The target is a MarR-type helix-turn-helix protein from Lacticaseibacillus: MGNATSDDHIELFGQLFATLAQGLMQNLSIEEIGLTPQQIMTLIMVYSHPGITMSNLAELMGTTAPQLTRTIAALEAQNFVKRVHNPDNRRQVLVMRTKAGDLVAEAHMRKVQTRINQRLSGLSATDHDQLNEAMQTAIHLFAKVGIVRMDSPHDSHPSN

The starting design is a 63-residue minibinder: MTDYEELVAAGVRILAALLYLQNNPGADDSEESDEKRLRAIDFFYDGIVTAMRAARRIRRERQ

The predicted pose of the binder on its target:
Amino acid sequence: MGNATSDDHIELFGQLFATLAQGLMQNLSIEEIGLTPQQIMTLIMVYSHPGITMSNLAELMGTTAPQLTRTIAALEAQNFVKRVHNPDNRRQVLVMRTKAGDLVAEAHMRKVQTRINQRLSGLSATDHDQLNEAMQTAIHLFAKVGIVRMDSPHDSHPSN
Amino acid sequence: MTDYEELVAAGVRILAALLYLQNNPGADDSEESDEKRLRAIDFFYDGIVTAMRAARRIRRERQ
């Protein structure tokens, strides 16, 4: 009963969530709109982080600057994003949302919710309740031990 | 925060977003409800991106 046991648990849960994230990404990847998975993910991140710098977006996405530049150029050619210089630091390039990009991002995100519901539709009402309770319990316990800062489980939605 | 701690925190954010979306499937067409669902999906994607970035760093360190 020591620090090694605690470290083993965090590594186990980390690996579990890495596997979960990879599976979710693969199952929610592009099926519409004619955008590659990289392009749609980048568009969603710009939607979520308006005015993000190219530098910070590359870091967020875990990609190289040249790779991000190609992705952003493709999105900009479709008028889904726009690059502008930061007025307070003209060496920084900001990635701005466009109305067309917002509509595509929002439509895609609604399709993602529908896809999640469809994938879970094979579960019985009892299975849904069990999954719901398991997720609530996990969120509560990780918040209780201070790994995350979350609203109460009864709130059940992300806060800003 | 260690890369493993970042992964777990991101994973819990993914779970919170999924829980919200499961309990709020969009039967209510109110503007406020739509905005909250979109923010939950935003949170979900942030969690996924963060988790995968941390996982890549861990794999590189193991090599």

The site is mostly helical. The binder's first helix lies against a hydrophobic stretch of the target that includes Phe17, Met135, Ile139 and Phe142, while its second crosses the target's Met41, Met45, Leu60 and Met109. All structures and outcomes here come from computation, not experiment. Each mutant is compared with the parent, the best design up to that point.

## Positions 17 and 46

How is A17Y+D46E predicted to fare against the target? About as well as the parent, which stays. The binder's Tyr17 only grazes the target's Gln113 and Ile116. The longer Glu46 settles against the target's Met45 and His49, which aspartate hardly reached, but binder Val49 and Met52 lose packing.

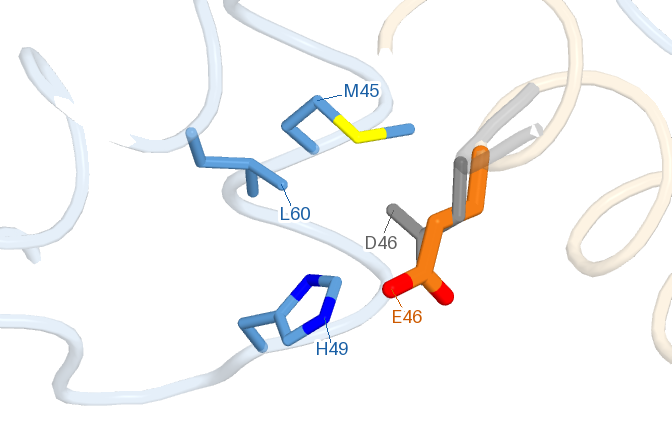
D46E beside Met45, His49 and Leu60, with the old side chain gray, the new one orange and target residues blue. Throughout, dashed lines are the polar contacts of just the one model drawn; the text goes by what most predictions agree on, which may be fewer bonds.

## Positions 15 and 38

Is predicted binding preserved, improved or reduced by L15Q+L38P? Reduced, with no reliable pose. Binder Leu15 sat against the target's Phe17, Met135 and Ile139, and Leu38 against its Glu106 and Met109. Either a polar amide in a greasy patch or a proline within a helix could be responsible.

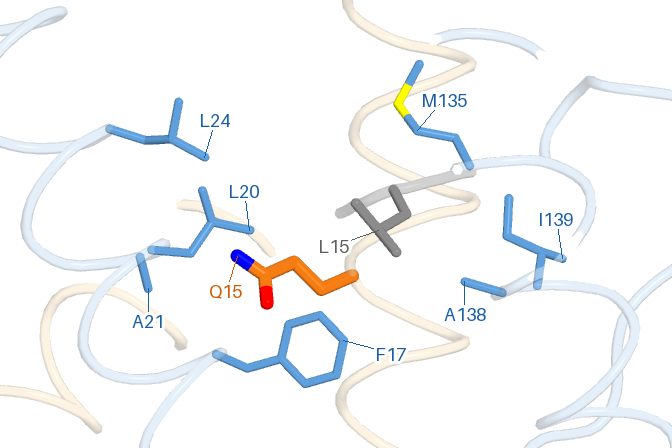
L15Q laid onto the parent's pose, near target Phe17, Met135 and Ile139.

## Positions 9 and 22

With A9S+Q22M, is the binder expected to hold on any differently? Yes, it holds better, and this mutant becomes the parent. Binder Ser9 hydrogen-bonds to the backbone of target Ile147 and Arg149, where alanine made scant contact. Met22 trades glutamine's hydrogen bond to the target's His128 backbone for packing against Leu120, His128, Leu131 and Met135, a largely nonpolar cluster that plausibly suits methionine.

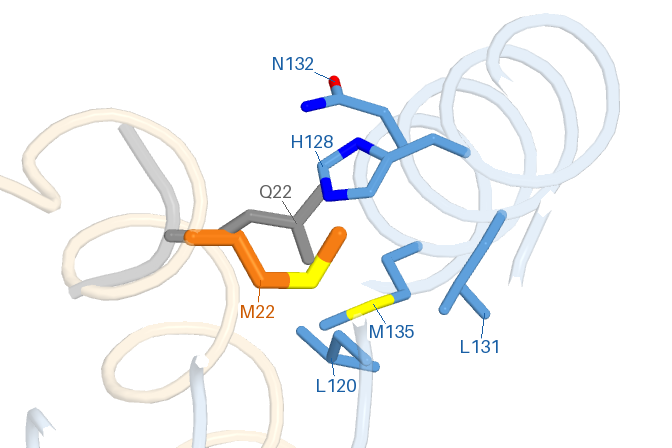
Q22M among target Leu120, His128, Leu131 and Met135.

## Positions 14 and 16

Keep or cut I14R+A16S? Cut, as predicted binding falls sharply and the placement becomes uncertain. Binder Ile14 only brushed the target's Ala21 and Leu24, and Ala16 its Ile139 and Met150. Such light contacts explain little, though arginine may bring charge into a nonpolar space.

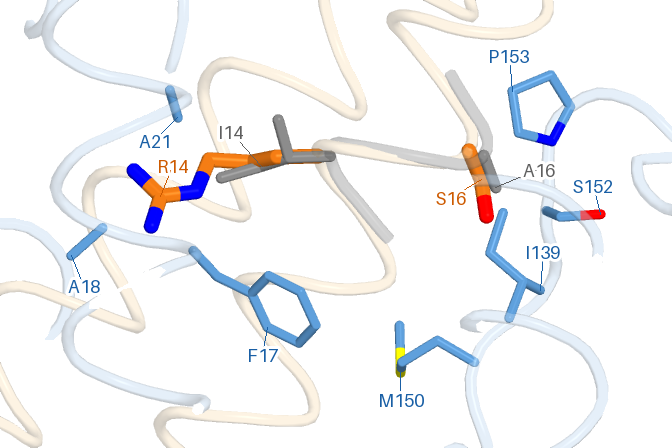
I14R+A16S near target Phe17, Ala21, Ile139 and Met150.

## Positions 12 and 18

Which way, if any, does V12Y+L18A move predicted binding? Far downward, leaving no dependable pose. Binder Val12 nestled among the target's Phe17, Ile139, Phe142 and Val148, where tyrosine may be too large. Alanine, meanwhile, probably cannot replace Leu18 against the target's Leu24 and Ile116.

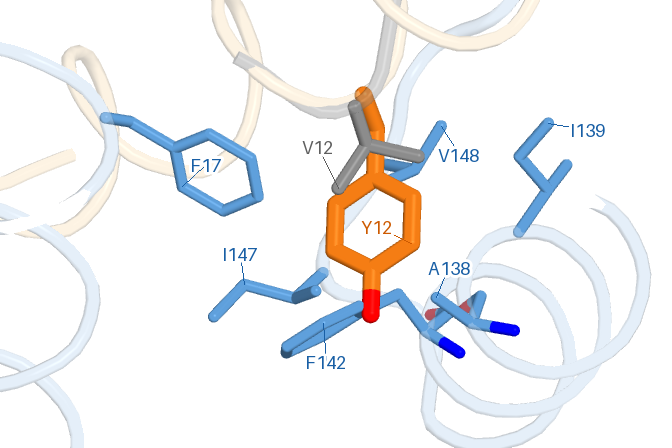
V12Y laid onto the parent's pose, among target Phe17, Ile139, Phe142 and Val148.

## Positions 1 and 48

Does M1W+I48F raise predicted binding? No, it lowers it. Both larger side chains gain packing, binder Trp1 with target Ile147, Val148 and Arg149, and Phe48 with target Ala21, Leu24 and Met25. However, binder Leu19 loses the target's Ile139, and Leu21 loses its Gln113 and Ile116. The added bulk may shift the first helix.

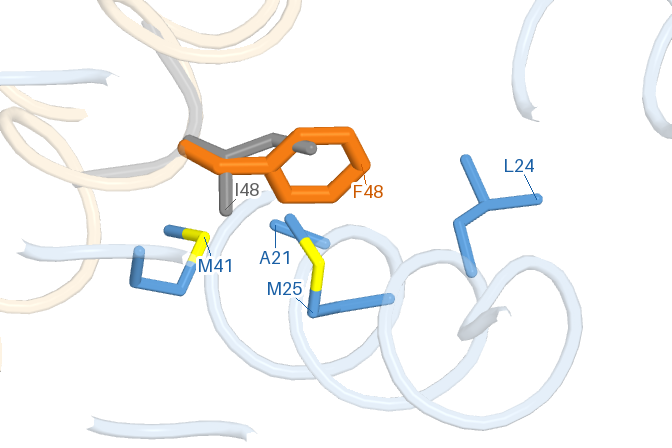
I48F beside target Ala21, Leu24, Met25 and Met41.

## Positions 12 and 24

How does V12Y+N24L compare with the parent in the model? Far worse, and it cannot be placed with confidence. The binder's loop residue Asn24 merely skimmed the target's Gln113, whereas Val12 was well packed. A second large drop involving Tyr12 suggests crowding, although this mutation is never tested alone.

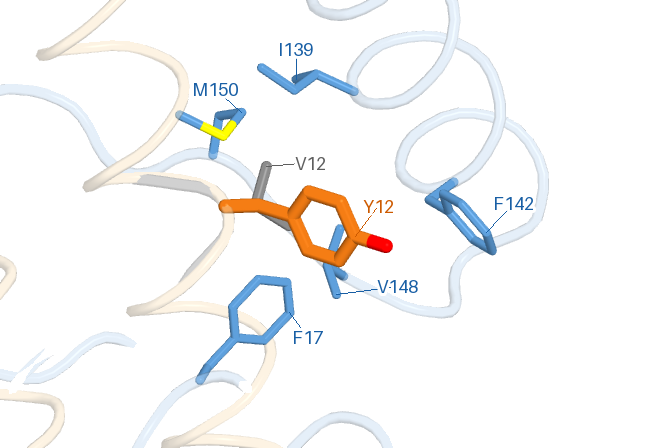
V12Y with target Phe17, Ile139, Phe142 and Val148.

## Positions 8, 12 and 56

What becomes of predicted binding after V8S+V12I+R56M? It is reduced, and the pose is unresolved. Binder Val8 packed against the target's Ile10, Phe13, Phe17 and Phe142, a poor setting for serine. Isoleucine enlarges position 12, and methionine cannot make Arg56's side-chain hydrogen bonds to the backbone of target Met61 and Gly62. Any of these could matter.

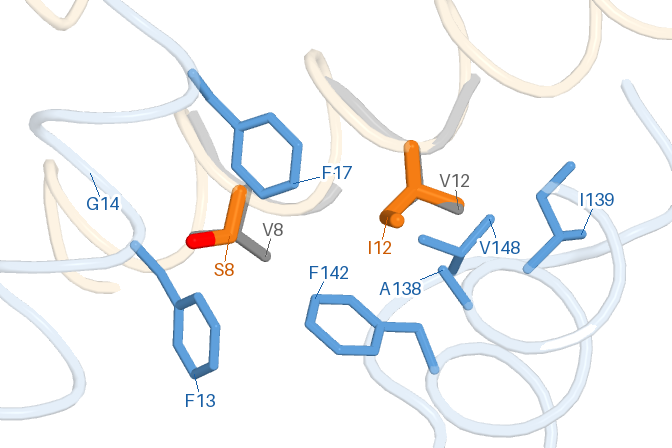
V8S+V12I near target Phe13, Phe17, Ile139 and Phe142.

## Positions 16 and 41

Does swapping in A16R+I41T change the modelled grip? Yes, it is far stronger, making this the new parent. Binder Arg16 packs against target Ile139, presumably through its aliphatic stem, where alanine fell short. Thr41 keeps isoleucine's contact with target Met109, drops Val112 and adds a hydrogen bond to Gln113. That glutamine also exchanges a bond with the backbone of binder Leu21 for one with Arg37. Either mutation may drive the gain.

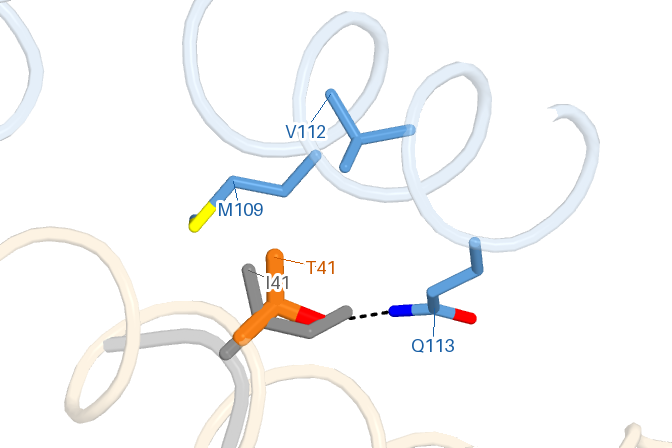
I41T beside target Met109, Val112 and Gln113.

## Positions 14 and 18

What is the call on I14R+L18Y? Cut, since predicted binding is far worse and no trustworthy pose emerges. Binder Ile14 lay lightly on the target's Ala21 and Leu24, and Leu18 packed against Leu24. This nonpolar area may reject arginine's charge, tyrosine's bulk or both.

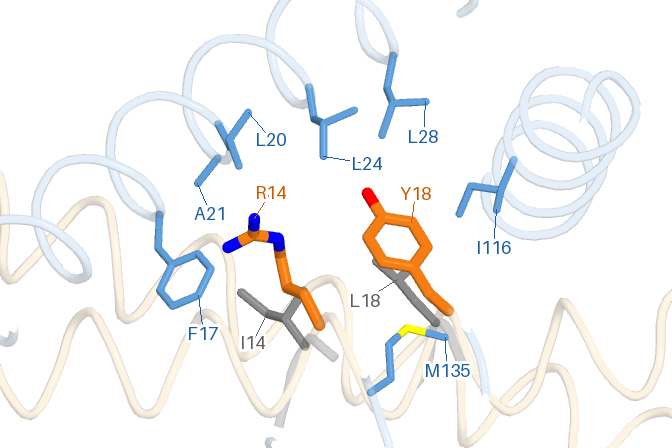
I14R+L18Y near target Phe17, Ala21, Leu24 and Ile116.

## Positions 9, 18 and 43

Where does S9A+L18E+F43A send computed binding? Steeply down. Binder positions 9 and 43 make little target contact before or after. Glu18 lies against the target's Met135 instead of Leu24, putting a carboxylate in hydrophobic surroundings. Alanine, tyrosine and glutamate here all accompany large losses, suggesting that leucine's size and greasiness both matter.

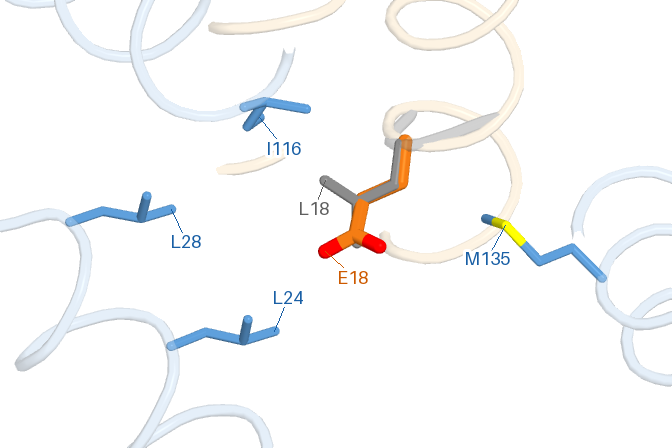
L18E among target Leu24, Leu28, Ile116 and Met135.

## Positions 4 and 9

Is Y4E+S9A expected to raise binding? No, it is flat, and the parent remains. Binder Glu4 still packs against target Ile10, but replaces tyrosine's hydrogen bond to Glu11 with a nearby like charge. Ala9 rests on target Met150. Unless the effects cancel, Ser9 is dispensable, which points to Met22 as the likelier source of their earlier shared gain.

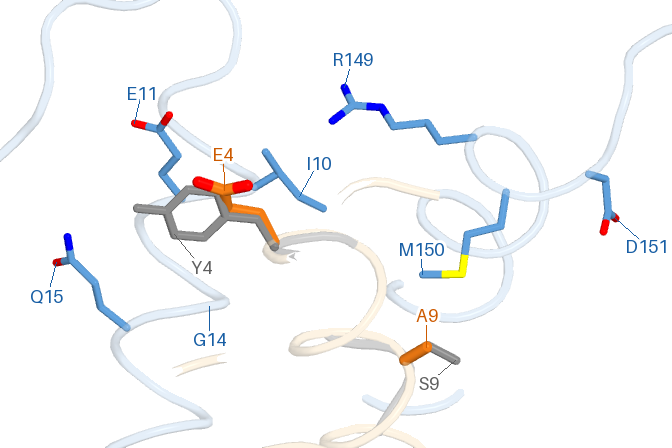
Y4E+S9A near target Ile10, Glu11 and Met150.

## Positions 35 and 50

How does E35R+T50R fare in the prediction? Better, so it takes over as parent. Binder Arg50 reaches the target's Leu60, whereas threonine had no stable contact. Position 35 stays clear of the target with either residue. The extra packing may help, as may the added positive charge, but the two cannot be separated.

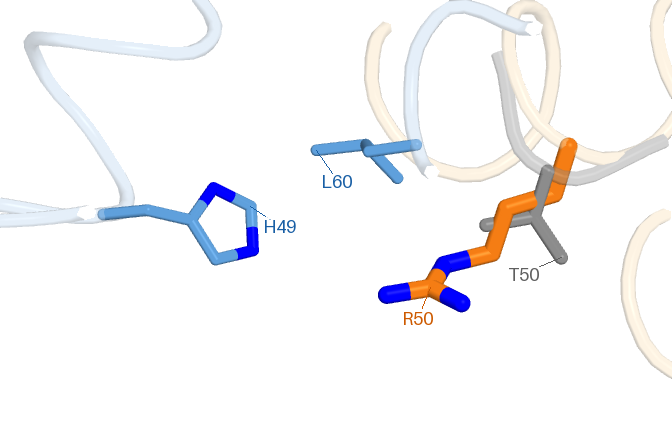
T50R beside target His49 and Leu60.

## Positions 42 and 44

Does D42Q+F44H preserve, improve or reduce modelled binding? It preserves it, and the parent stands. Binder Gln42 retains aspartate's hydrogen bond to target Ser48 and adds packing with Tyr47 and Met109. His44 keeps phenylalanine's contact with target Leu24 but loses Leu28. A gain and a loss may be offsetting each other.

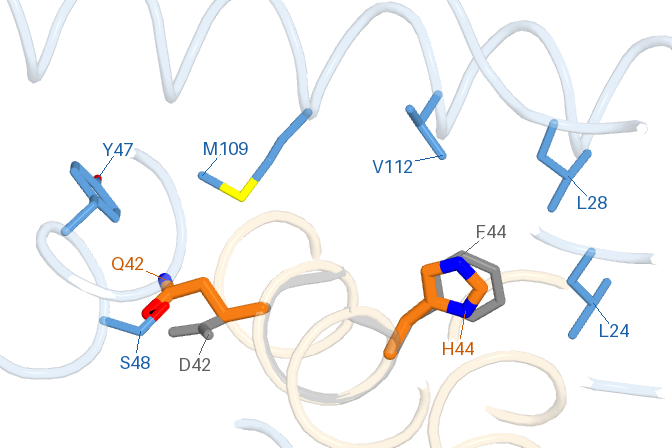
D42Q+F44H near target Leu24, Leu28, Tyr47, Ser48 and Met109.

## Positions 4, 46 and 49

Would Y4Q+D46E+V49I alter the predicted hold? Yes, it tightens, and these mutations are carried forward. Binder Gln4 packs against target Ile10 and Glu11, as tyrosine did. Glu46 extends beyond the target's Met45 to touch Leu60 and hydrogen-bond with His49. Ile49 gives up the target's Leu60 but gains Met41 alongside Met45 and Met61, flexible side chains that should accommodate an extra carbon. D46E brought no gain when paired with A17Y, so any benefit may depend on context.

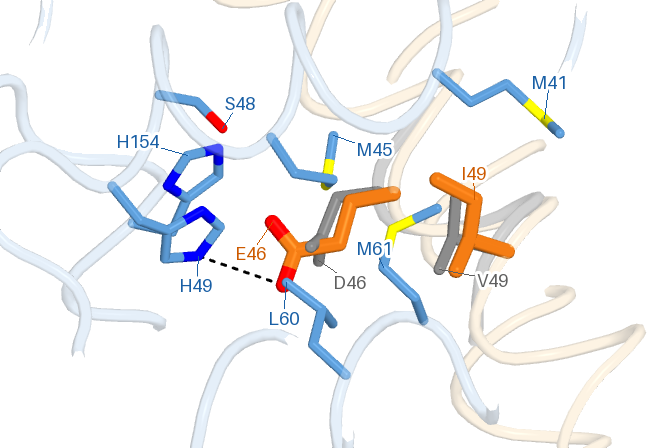
D46E+V49I with target Met41, Met45, His49, Leu60 and Met61.

## Positions 37 and 42

Should R37Q+D42Y stay or go? Go, because predicted binding drops steeply and the model finds no secure pose. Binder Arg37 bonded to target Gln113 through its backbone, which glutamine could also do. Asp42 packed against target Ser48 and hydrogen-bonded to His154. Since glutamine was tolerated at 42, tyrosine's ring may be the difficulty.

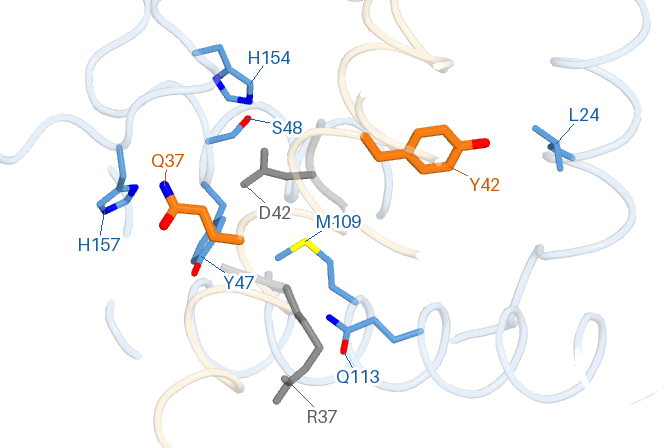
R37Q+D42Y laid onto the parent's pose, near target Ser48, Gln113 and His154.

## Positions 4 and 38

In what direction does Q4R+L38F shift predicted binding? Downward. Binder Arg4 keeps its packing and adds a salt bridge to target Glu11, while Phe38 meets the same target Glu106, Met109 and Arg110 as leucine did. Binder Pro25 loses its backbone hydrogen bond to target Asn117, but the contacts offer no clear explanation.

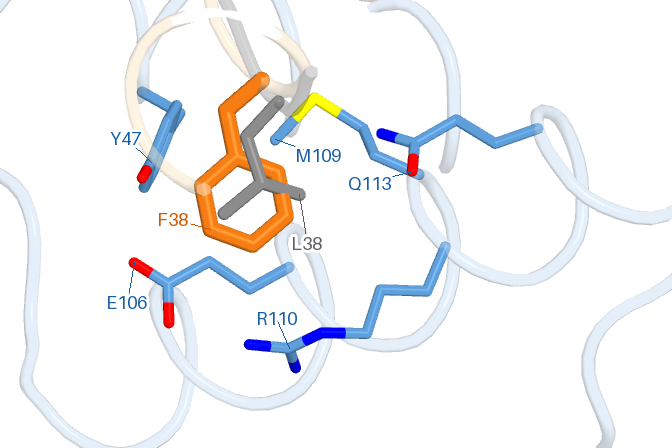
L38F beside target Glu106, Met109 and Arg110.

## Positions 7 and 37

Does L7F+R37Y strengthen computed binding? No, it weakens it greatly. Binder Phe7 keeps leucine's contacts with target Gly14 and Ala18 but loses Phe17. Tyr37 retains the backbone bond to target Gln113, packs against it and hydrogen-bonds to Asn117, which loses binder Pro25. The ring at 7 may fit poorly, though both mutants that replace Arg37 fall sharply, so its side chain may matter too.

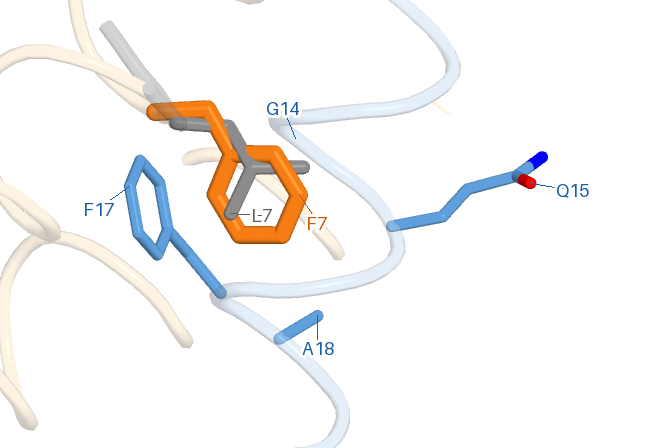
L7F beside target Gly14, Phe17 and Ala18.

## Positions 43 and 46

How is F43A+E46D expected to fare? Worse than the parent. Binder position 43 has no lasting target contact either way. The shorter Asp46 keeps target Met45 but loses Leu60 and the His49 hydrogen bond, and binder Arg53 loses its bond to Leu60's backbone. This supports a role for glutamate's reach, although losing Phe43 could affect the binder's own fold.

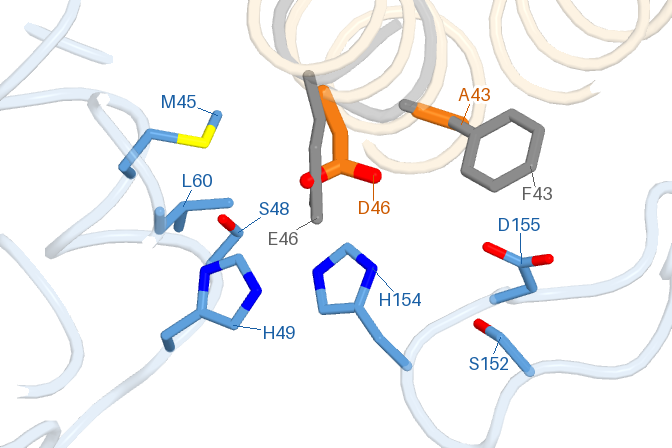
F43A+E46D near target Met45, His49 and Leu60.

## What the target favors

The best design combines Y4Q+A9S+A16R+Q22M+E35R+I41T+D46E+V49I+T50R. It has a confidently modelled interface and is predicted to bind far better than the starting design: MTDQEELVSAGVRILRALLYLMNNPGADDSEESDRKRLRATDFFYEGIIRAMRAARRIRRERQ

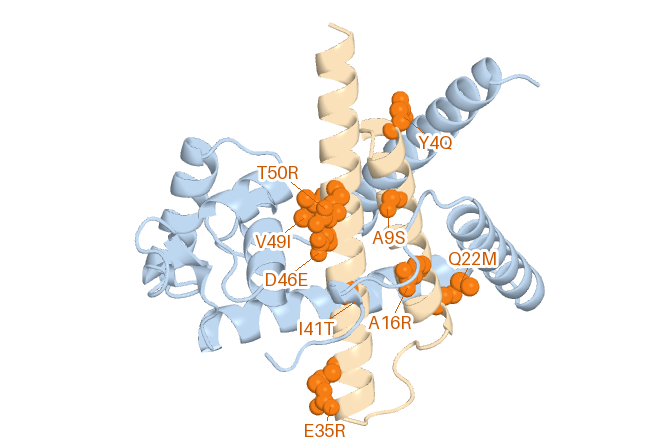
The final complex, with the target pale blue, the binder pale orange and side chains changed from the start shown as orange spheres.

Mutations always came in groups, so preferences at single positions are inferences. On the binder's first helix, the predictions favor aliphatic side chains: Leu7, Val8, Val12 and Leu15 around the target's Phe17, Ile139 and Phe142, with Ile14 and Leu18 retained nearby. Longer side chains appear useful at binder 16 and 22, where arginine reaches target Ile139 and methionine meets target Leu120 and Leu131. Positions 4 and 9 seem more forgiving.

On the second helix, they favor a mix of packing and hydrogen bonds. Binder Leu38 and Thr41 cover target Met109, with Thr41 and the Arg37 backbone bonding to Gln113. Binder Tyr45, never varied, and Ile49 pack against target Met41. Binder Glu46 reaches target His49, and Arg50 and Arg53 lie against target Leu60. Position 42 appears to suit a modest polar side chain.

The predictions disfavor mutants that put polar or charged residues at binder 8, 14, 15 or 18, shrink Leu18, replace Arg37, put proline at 38, or add aromatic bulk at 1, 7, 12, 18, 38, 42 or 48, even when the larger side chain gains contacts.